A tryptophan sits on a helix of the target, a NADAR domain-containing protein from Actinomycetes, in a site that mixes arginines and glutamates with nonpolar side chains. Variants of an 84-residue minibinder were compared at this site, each against the best so far, called the working design. The structures and binding outcomes are all predictions, with no measured affinities behind them.

Target sequence: MTQHDSTPMFSGPLGFLSNFDETPFFVPQLGGEAASGEHAFNALKTLDPAEQRDVLAAPTPSLAKRQGRRVALRPGWDTGVRVWAMQRVLTAKYALPGLAQRLVDTGDLELVETNHWHDQFWGSCFCPRHEPVPGANMLGELTMAVRAHLSTVEGVSRD

Starting binder: MELEFLRRIVEWAIRKVKKKRRAGFLDALANFVALLLGLKSPANVRRSGNVAEIEYTDPDSGRRYRLRLSQRGDELEAEVEEVR

Folding the sequences together gives this model.
């Protein structure tokens, strides 16, 4: 019997899909470089340039996330703006040609941000309670939309 | 400009809905597009017959867009336009 489980977690060969991946990229909305998707996302939580700089200066994605919990949230964050922010992060991240090619190379693979910390919005939790109830997987869905766009517009070839 | 992004979201959503071959294609499409845009359904979706309309406001630019989703037989179509 062959194991054909969907990708359970953005790790190893698919680790570049994680917001914790530490490939730096420029984010136009922030006017600066983010060390990871997590830095970019958390910096976009606030309109205050000083708070944005503090988040972007964090030494690790984990510390950027922690700093992001302290910022003054921009209006509408919980009612939709966070989805807009993630879309902008992913657009900027996959403007890097190397990452764009790696993303296109995943072909038609269903990309699911699996987790064990009960996040049913950005990903899909695999704990026993949540395993039969798939999460919204918004990070995966937005990433696959970017993949589809890259595959049709830029001539980025699939492997 | 957000127009290209919105078109790509709708095109992805259409592909995903058609791949699953579900009854009620238009409702499934409208709900999925609303989800991908972070909108609350059904408050942001208006249905009339074989047409669903979604209004979206970009949080940064403040520009407003109307997404018109329609079904003709087995075909799903979409128009995205800036309003105002």
């Amino acid at each position: 019997m062959t194991q054909h489980d969907s990708t359970p977690m953005f790790s190893g060969p698919l680790g570049f899909l994680s917001n914790f991946d530490e490939t730096p990229f420029f984010v136009p909305q922030l006017g600066g470089e983010a060390a990871s998707g997590e830095h970019a996302f958390n910096a976009l939580k606030t309109l205050d340039p000083a708070e944005q700089r503090d988040v972007l200066a964090a030494p690790t994605p984990s510390l950027a996330k922690r700093q992001g919990r302290r910022v003054a949230l921009r209006p509408g964050w919980d009612t939709g703006v966070r989805v807009w922010a993630m879309q902008r992060v992913l657009t900027a991240k996959y403007a890097l040609p190397g990452l764009a090619q790696r993303l296109v190379d995943t072909g038609d693979l269903e990309l699911v941000e699996t987790n064990h910390w009960h996040d049913q919005f950005w990903g899909s939790c695999f704990c026993p309670r949540h395993e039969p109830v798939p999460g919204a997987n918004m990070l995966g869905e937005l990433t696959m939309a970017v993949r589809a766009h890259l595959s049709t517009v830029e001539g980025v070839s699939r492997d | 400009m957000e127009l290209e992004f919105l078109r790509r979201i709708v095109e992805w959503a259409i592909r995903k809905v058609k791949k699953k071959r579900r009854a009620g294609f238009l409702d499934a499409l409208a709900n999925f597009v609303a989800l991908l845009l972070g909108l609350k359904s059904p408050a942001n979706v208006r249905r009339s017959g074989n047409v669903a309309e979604i209004e979206y406001t970009d949080p940064d630019s403040g520009r407003r867009y109307r997404l018109r989703l329609s079904q003709r037989g087995d075909e799903l179509e979409a128009e995205v336009e800036e309003v105002r």

## Variant 1: R8S

Arg8, on the binder's first helix, lay against the target's His149 and hydrogen-bonded to it. Substituting serine brought a large predicted gain, and this became the working design. Ser8 kept both interactions, which suggests that a short polar side chain can serve His149 without the cost of ordering a long, flexible one.

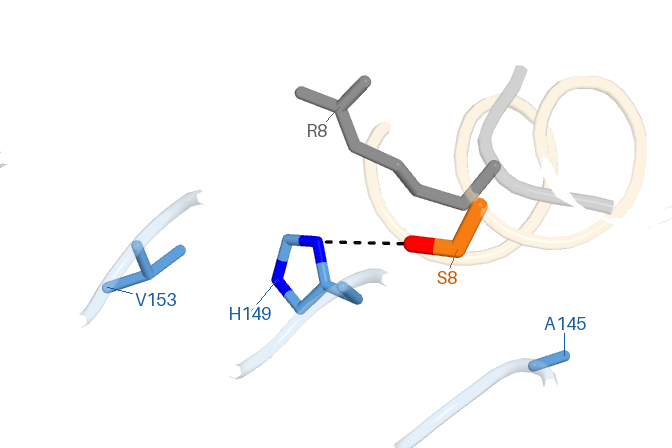
R8S, with the old side chain in gray, the new one in orange, and target residues Ala145, His149 and Val153 in blue. Only one of the repeated predictions is pictured each time, with dashes for its possible hydrogen bonds; the discussion ignores those that don't recur across predictions.

## Variant 2: K16Y

The binder's Lys16 formed salt bridges with the target's Glu110 and Glu141. With tyrosine there, computed binding went down sharply. Tyr16 only grazed Glu141, and two other links disappeared: Ser8's hydrogen bond and the salt bridge from binder Asp60 to target Arg74. Losing a positive charge beside two glutamates, with nothing to replace it, probably contributed.

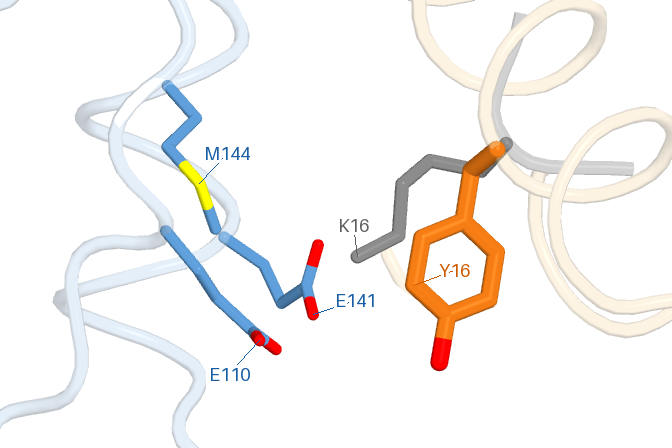
K16Y beside target residues Glu110, Glu141 and Met144.

## Variant 3: P59A

Pro59, in a binder loop, rested on the target's Val81 and Trp84. Alanine was predicted to weaken binding greatly. It touched the same pair, and the backbone of binder Leu36 gained a hydrogen bond to target Gln87, but Asp60 lost its bridge to Arg74. A lone methyl group may cover this nonpolar patch too thinly.

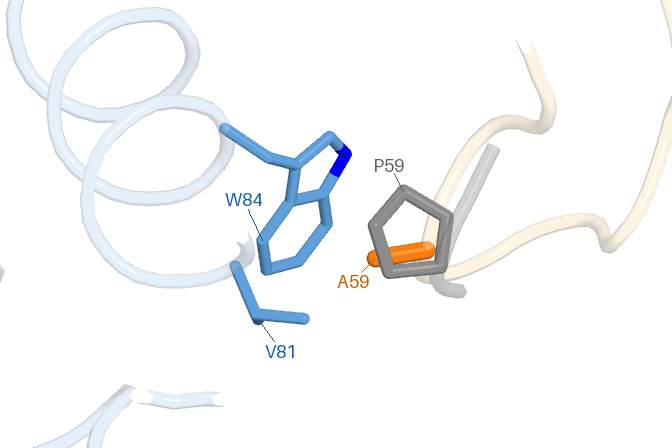
P59A with the target's Val81 and Trp84.

## Variant 4: I9V+L35K

In the binder, Ile9 brushed the target's Leu142 and Ala145, while Leu35, on the second helix, leaned on target Met138. Together the substitutions were computed to be favorable, and both entered the working design.

Val9 stayed near Ala145, and Lys35 still lay against Met138. Binder Phe5 added contacts with target Val146 and His149, while binder Trp12 exchanged its hydrogen bond to Glu141 for packing. Lysine may suit this spot by offering a nonpolar stem and a charge near acidic Glu141, though neither substitution was tested alone.

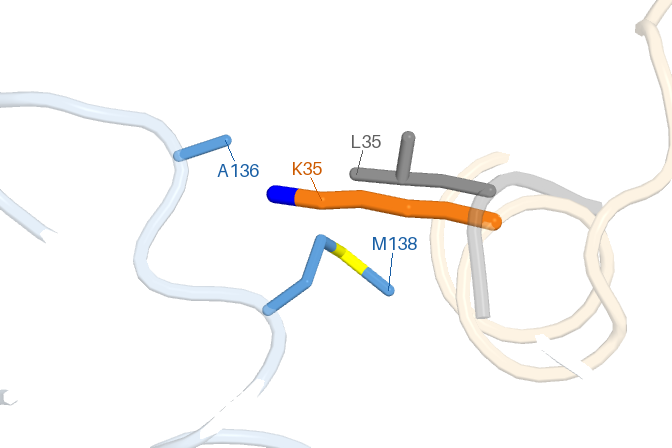
L35K near target residues Ala136 and Met138.

## Variant 5: Y56W

Tyr56, on the binder's second strand, made only glancing contact with target Trp84. Enlarging it to tryptophan produced a predicted loss. Trp56 found no lasting partner on the target, and the Asp60 salt bridge was lost, although Val9 settled against Ala145. The bigger ring may have disturbed the neighboring loop.

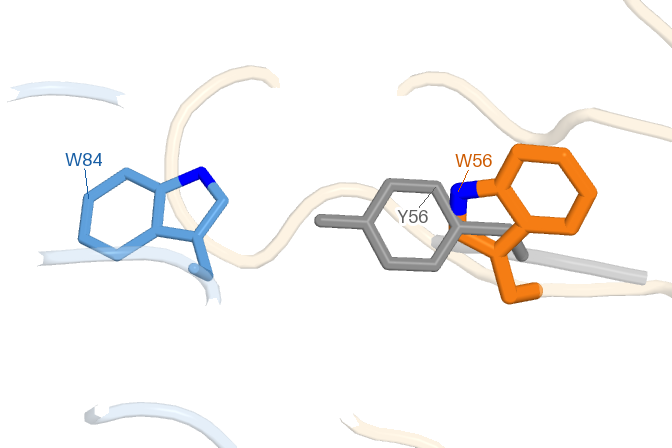
Y56W next to the target's Trp84.

## Variant 6: D58K

On the same strand, Asp58 hydrogen-bonded to target Trp84. Reversing its charge was predicted to be harmful. Lys58 lost that bond and sat close to the target's Arg88, while Asp60 parted from Arg74. Repulsion between like charges is a likely cause.

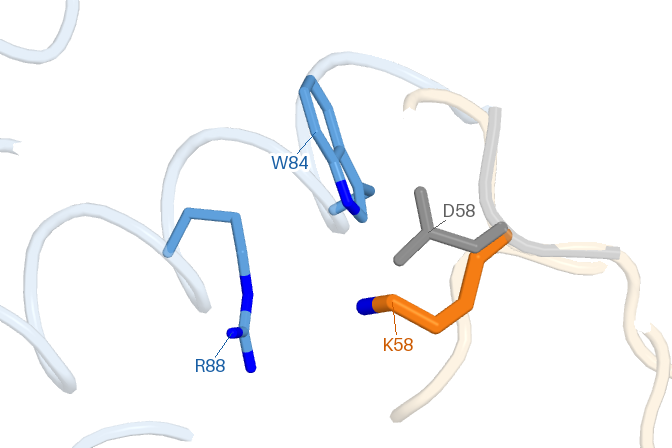
D58K with target residues Trp84 and Arg88.

## Variant 7: F5L

The binder's Phe5 lay across the target's Gln87, Val146 and His149. Leucine left computed binding about level, so phenylalanine stayed. Leu5 kept Gln87 and His149 but missed Val146, and binder Glu2 gained a salt bridge to target Arg88. A smaller hydrophobic residue seems adequate here, perhaps helped by the new charge pair.

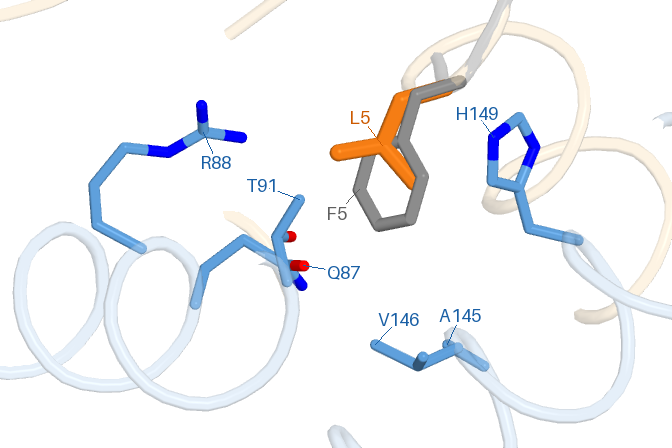
F5L among target residues including Gln87, Arg88, Val146 and His149.

## Variant 8: G38V

Gly38, in a binder loop, skimmed the target's Thr79, Gly80 and Val83. Valine was computed to be highly unfavorable. The binder could no longer be placed reliably on the target, leaving no contacts to interpret. A branched side chain might crowd this close approach, or the loop might need backbone angles that only glycine adopts easily.

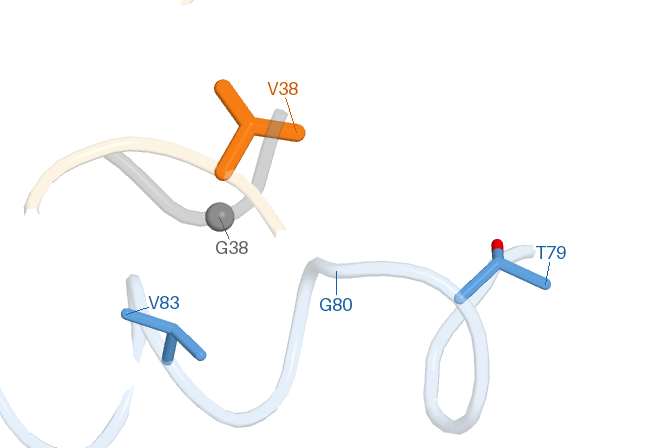
G38V beside the target's Thr79, Gly80 and Val83.

## Variant 9: P59L

Leucine replaced the binder's Pro59, which sat on target Val81 and Trp84. The change was predicted to be harmless but no better, and proline was retained. Leu59 covered both residues, binder Lys40 reached target Thr79, and Asp60 traded Arg74 for a hydrogen bond and packing with target Gln29. Nonpolar bulk may therefore matter more here than proline's rigidity, and the Arg74 bridge appears replaceable.

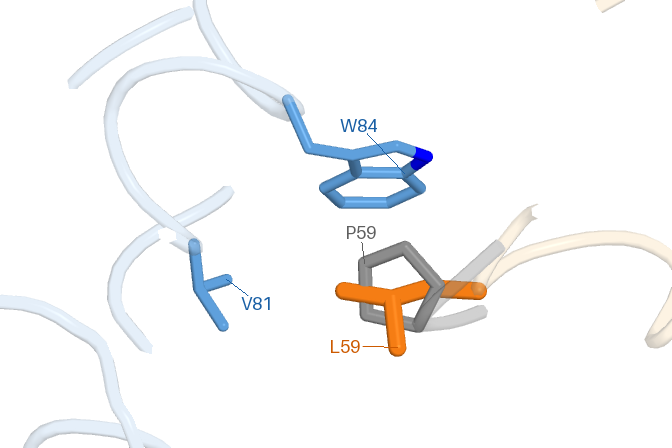
P59L with target residues Val81 and Trp84.

## Variant 10: F5S+R15P

Both substitutions fell in the binder's first helix, where Phe5 contacted target Gln87, Val146 and His149, and Arg15 just reached target Ala148. Computed binding went down. Ser5 kept only a faint touch on His149, and Pro15 had no stable contact. Lost hydrophobic packing, a proline straining the helix, or both could be responsible.

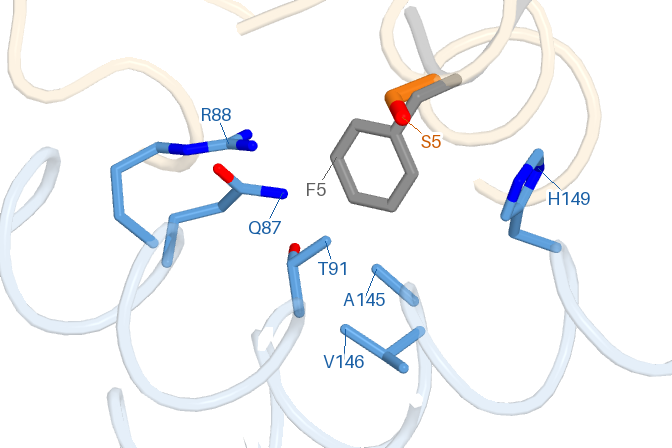
F5S facing target residues including Gln87, Val146 and His149.

## Variant 11: W12L+K35T

The binder's Trp12 spread over target Glu141, Met144, Ala145 and Ala148, while Lys35 met target Met138. This pair of substitutions was predicted to weaken binding. Leu12 held only Ala145, which Phe5 now also touched, and Thr35 stayed on Met138. Leucine probably cannot fill the space above two small alanines as tryptophan does, but threonine may share the blame.

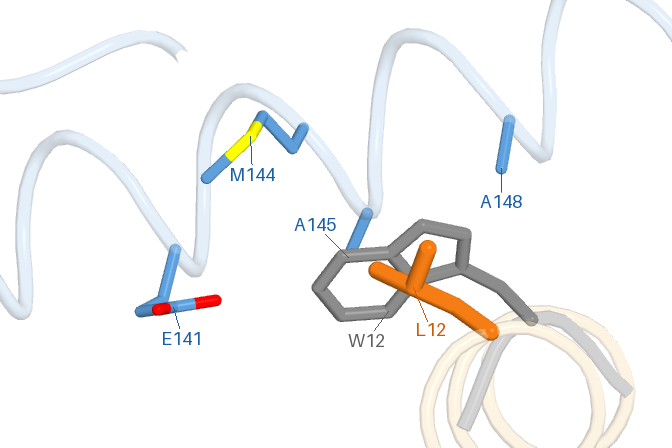
W12L over the target's Glu141, Met144, Ala145 and Ala148.

## Variant 12: K35V

Here the binder's Lys35, lying against target Met138, was changed alone. Valine gave a large predicted loss. It still touched Met138, but Phe5 came away from Val146 and His149, and Trp12 went back from packing against Glu141 to hydrogen-bonding with it. Valine branches close to the backbone, which suits helices poorly and may have shifted how the binder sat.

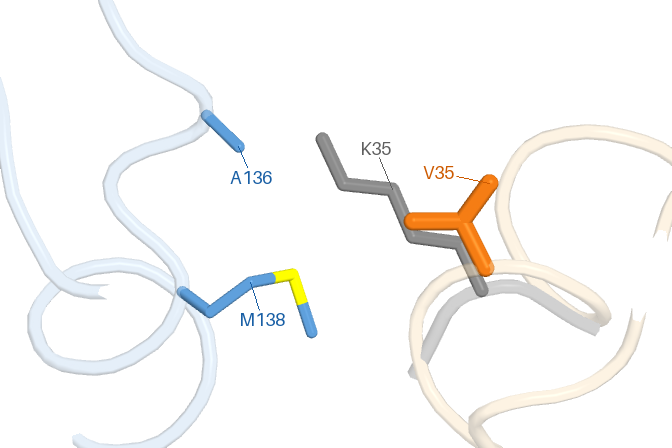
K35V near target residues Ala136 and Met138.

## Variant 13: W12R+L36A

Binder residues Trp12 and Leu36 both pressed on target Glu141, with Trp12 also covering Met144, Ala145 and Ala148. With arginine and alanine in their places, computed binding went down steeply. No dependable bound arrangement emerged. Removing two large hydrophobic side chains plausibly hollowed out the interface, though their effects cannot be separated.

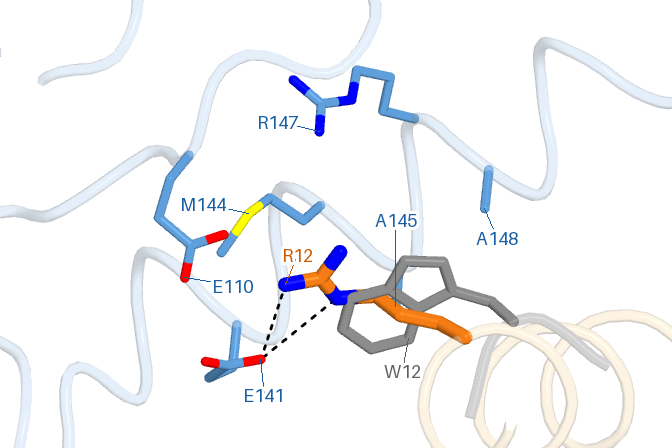
W12R with target residues including Glu141, Met144, Ala145 and Ala148.

## Variant 14: K16F

Phenylalanine took the place of binder Lys16, the salt-bridge partner of target Glu110 and Glu141. Predicted binding was essentially unchanged, and the working design kept lysine. Phe16 only brushed Glu141 and Met144, but the binder's Lys20 now paired with Glu110 and its Lys35 with Glu141. This compensation may explain the contrast with K16Y, which was made before position 35 held a lysine.

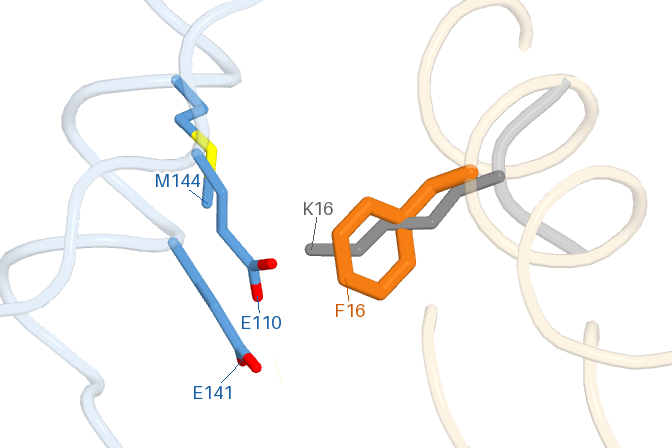
K16F beside the target's Glu110, Glu141 and Met144.

## Variant 15: P59A

Alanine again replaced binder Pro59 over target Val81 and Trp84, now in a design carrying I9V+L35K. It was computed to be unfavorable. Ala59 kept both neighbors, but Asp60 left Arg74 for Gln29, and Trp12 lost its packing on Glu141. Since leucine was tolerated, alanine's small size remains the likelier problem.

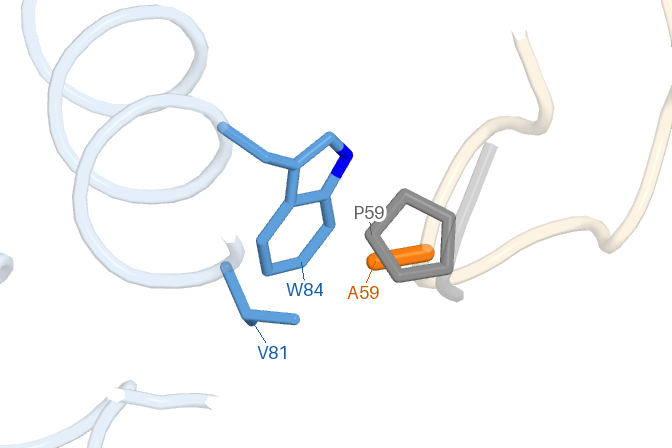
P59A against target residues Val81 and Trp84.

## Variant 16: K35F

The binder's Lys35, in contact with target Met138, became phenylalanine. The result was a predicted loss. Phe35 reached the target's Ala136 and Glu141 as well as Met138, so the extent of contact does not explain it. An uncharged ring may be a poorer neighbor for Glu141 than lysine.

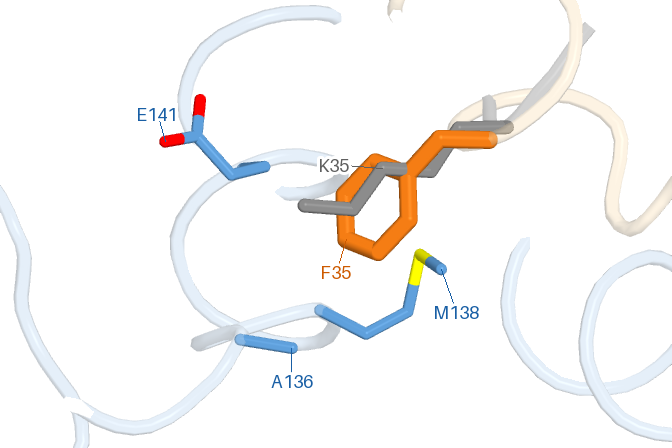
K35F with the target's Ala136, Met138 and Glu141.

## Variant 17: V33L

Val33, on the binder's second helix, had no persistent contact with the target. Leucine was predicted to strengthen binding and was carried forward. Leu33 also stayed clear of the target, but binder Val9 now nestled against Ala145. The benefit was probably indirect, through a steadier helix or better packing within the binder.

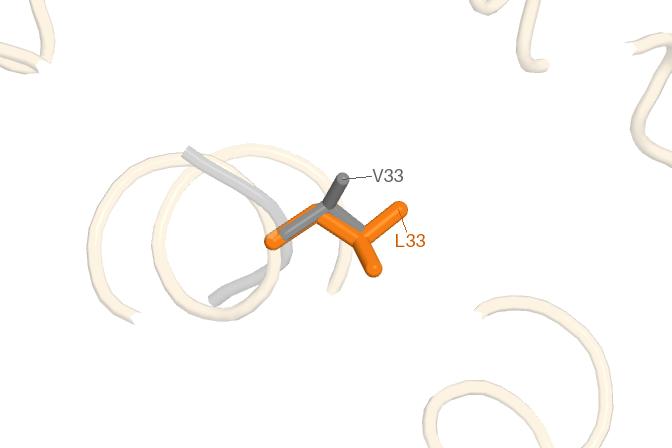
V33L, with no target residue close enough to be drawn.

## What this target wants

The best design overall combined R8S+I9V+L35K+V33L, with a large predicted gain over the start and a confidently modelled interface.

Final binder: MELEFLRSVVEWAIRKVKKKRRAGFLDALANFLAKLLGLKSPANVRRSGNVAEIEYTDPDSGRRYRLRLSQRGDELEAEVEEVR

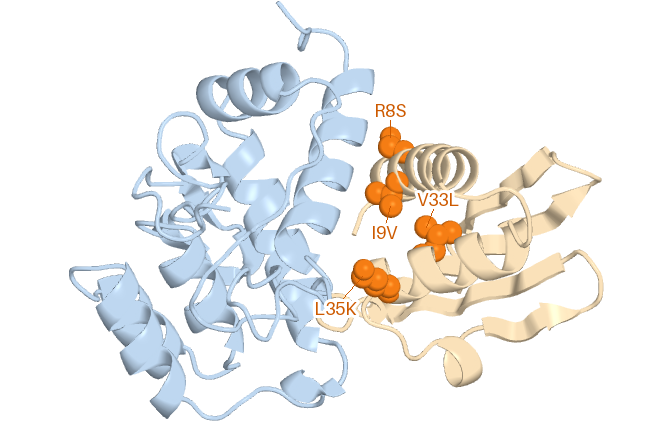
The final complex, with the target in pale blue, the binder in pale orange, and side chains that differ from the start as orange spheres.

Along the binder's first helix, the predictions favor phenylalanine or leucine at position 5 against target Gln87 and His149, a small serine at 8 bonded to His149, and Val9 and the broad ring of Trp12 around target Ala145. The target's Glu110 and Glu141 appear to want positive partners, supplied by Lys16 or nearby lysines.

On the second helix, Phe32 and Leu36 rest against target Glu141. Lysine is preferred to valine or phenylalanine at 35, where in the final model it lay along Met138 and hydrogen-bonded to the backbone of target Ala136. Away from the interface, leucine is favored over valine at 33.

Around the target's Trp84, the predictions favor the hydrogen-bonding Asp58 and proline or leucine at 59, with Asp60 within reach of target Arg74. They argue against a positive charge at 58, alanine at 59, tryptophan at 56 and valine in place of Gly38. Less certainly, because those substitutions came in pairs, they also discourage stripping hydrophobic bulk from positions 5, 12 and 36 or putting proline in the first helix.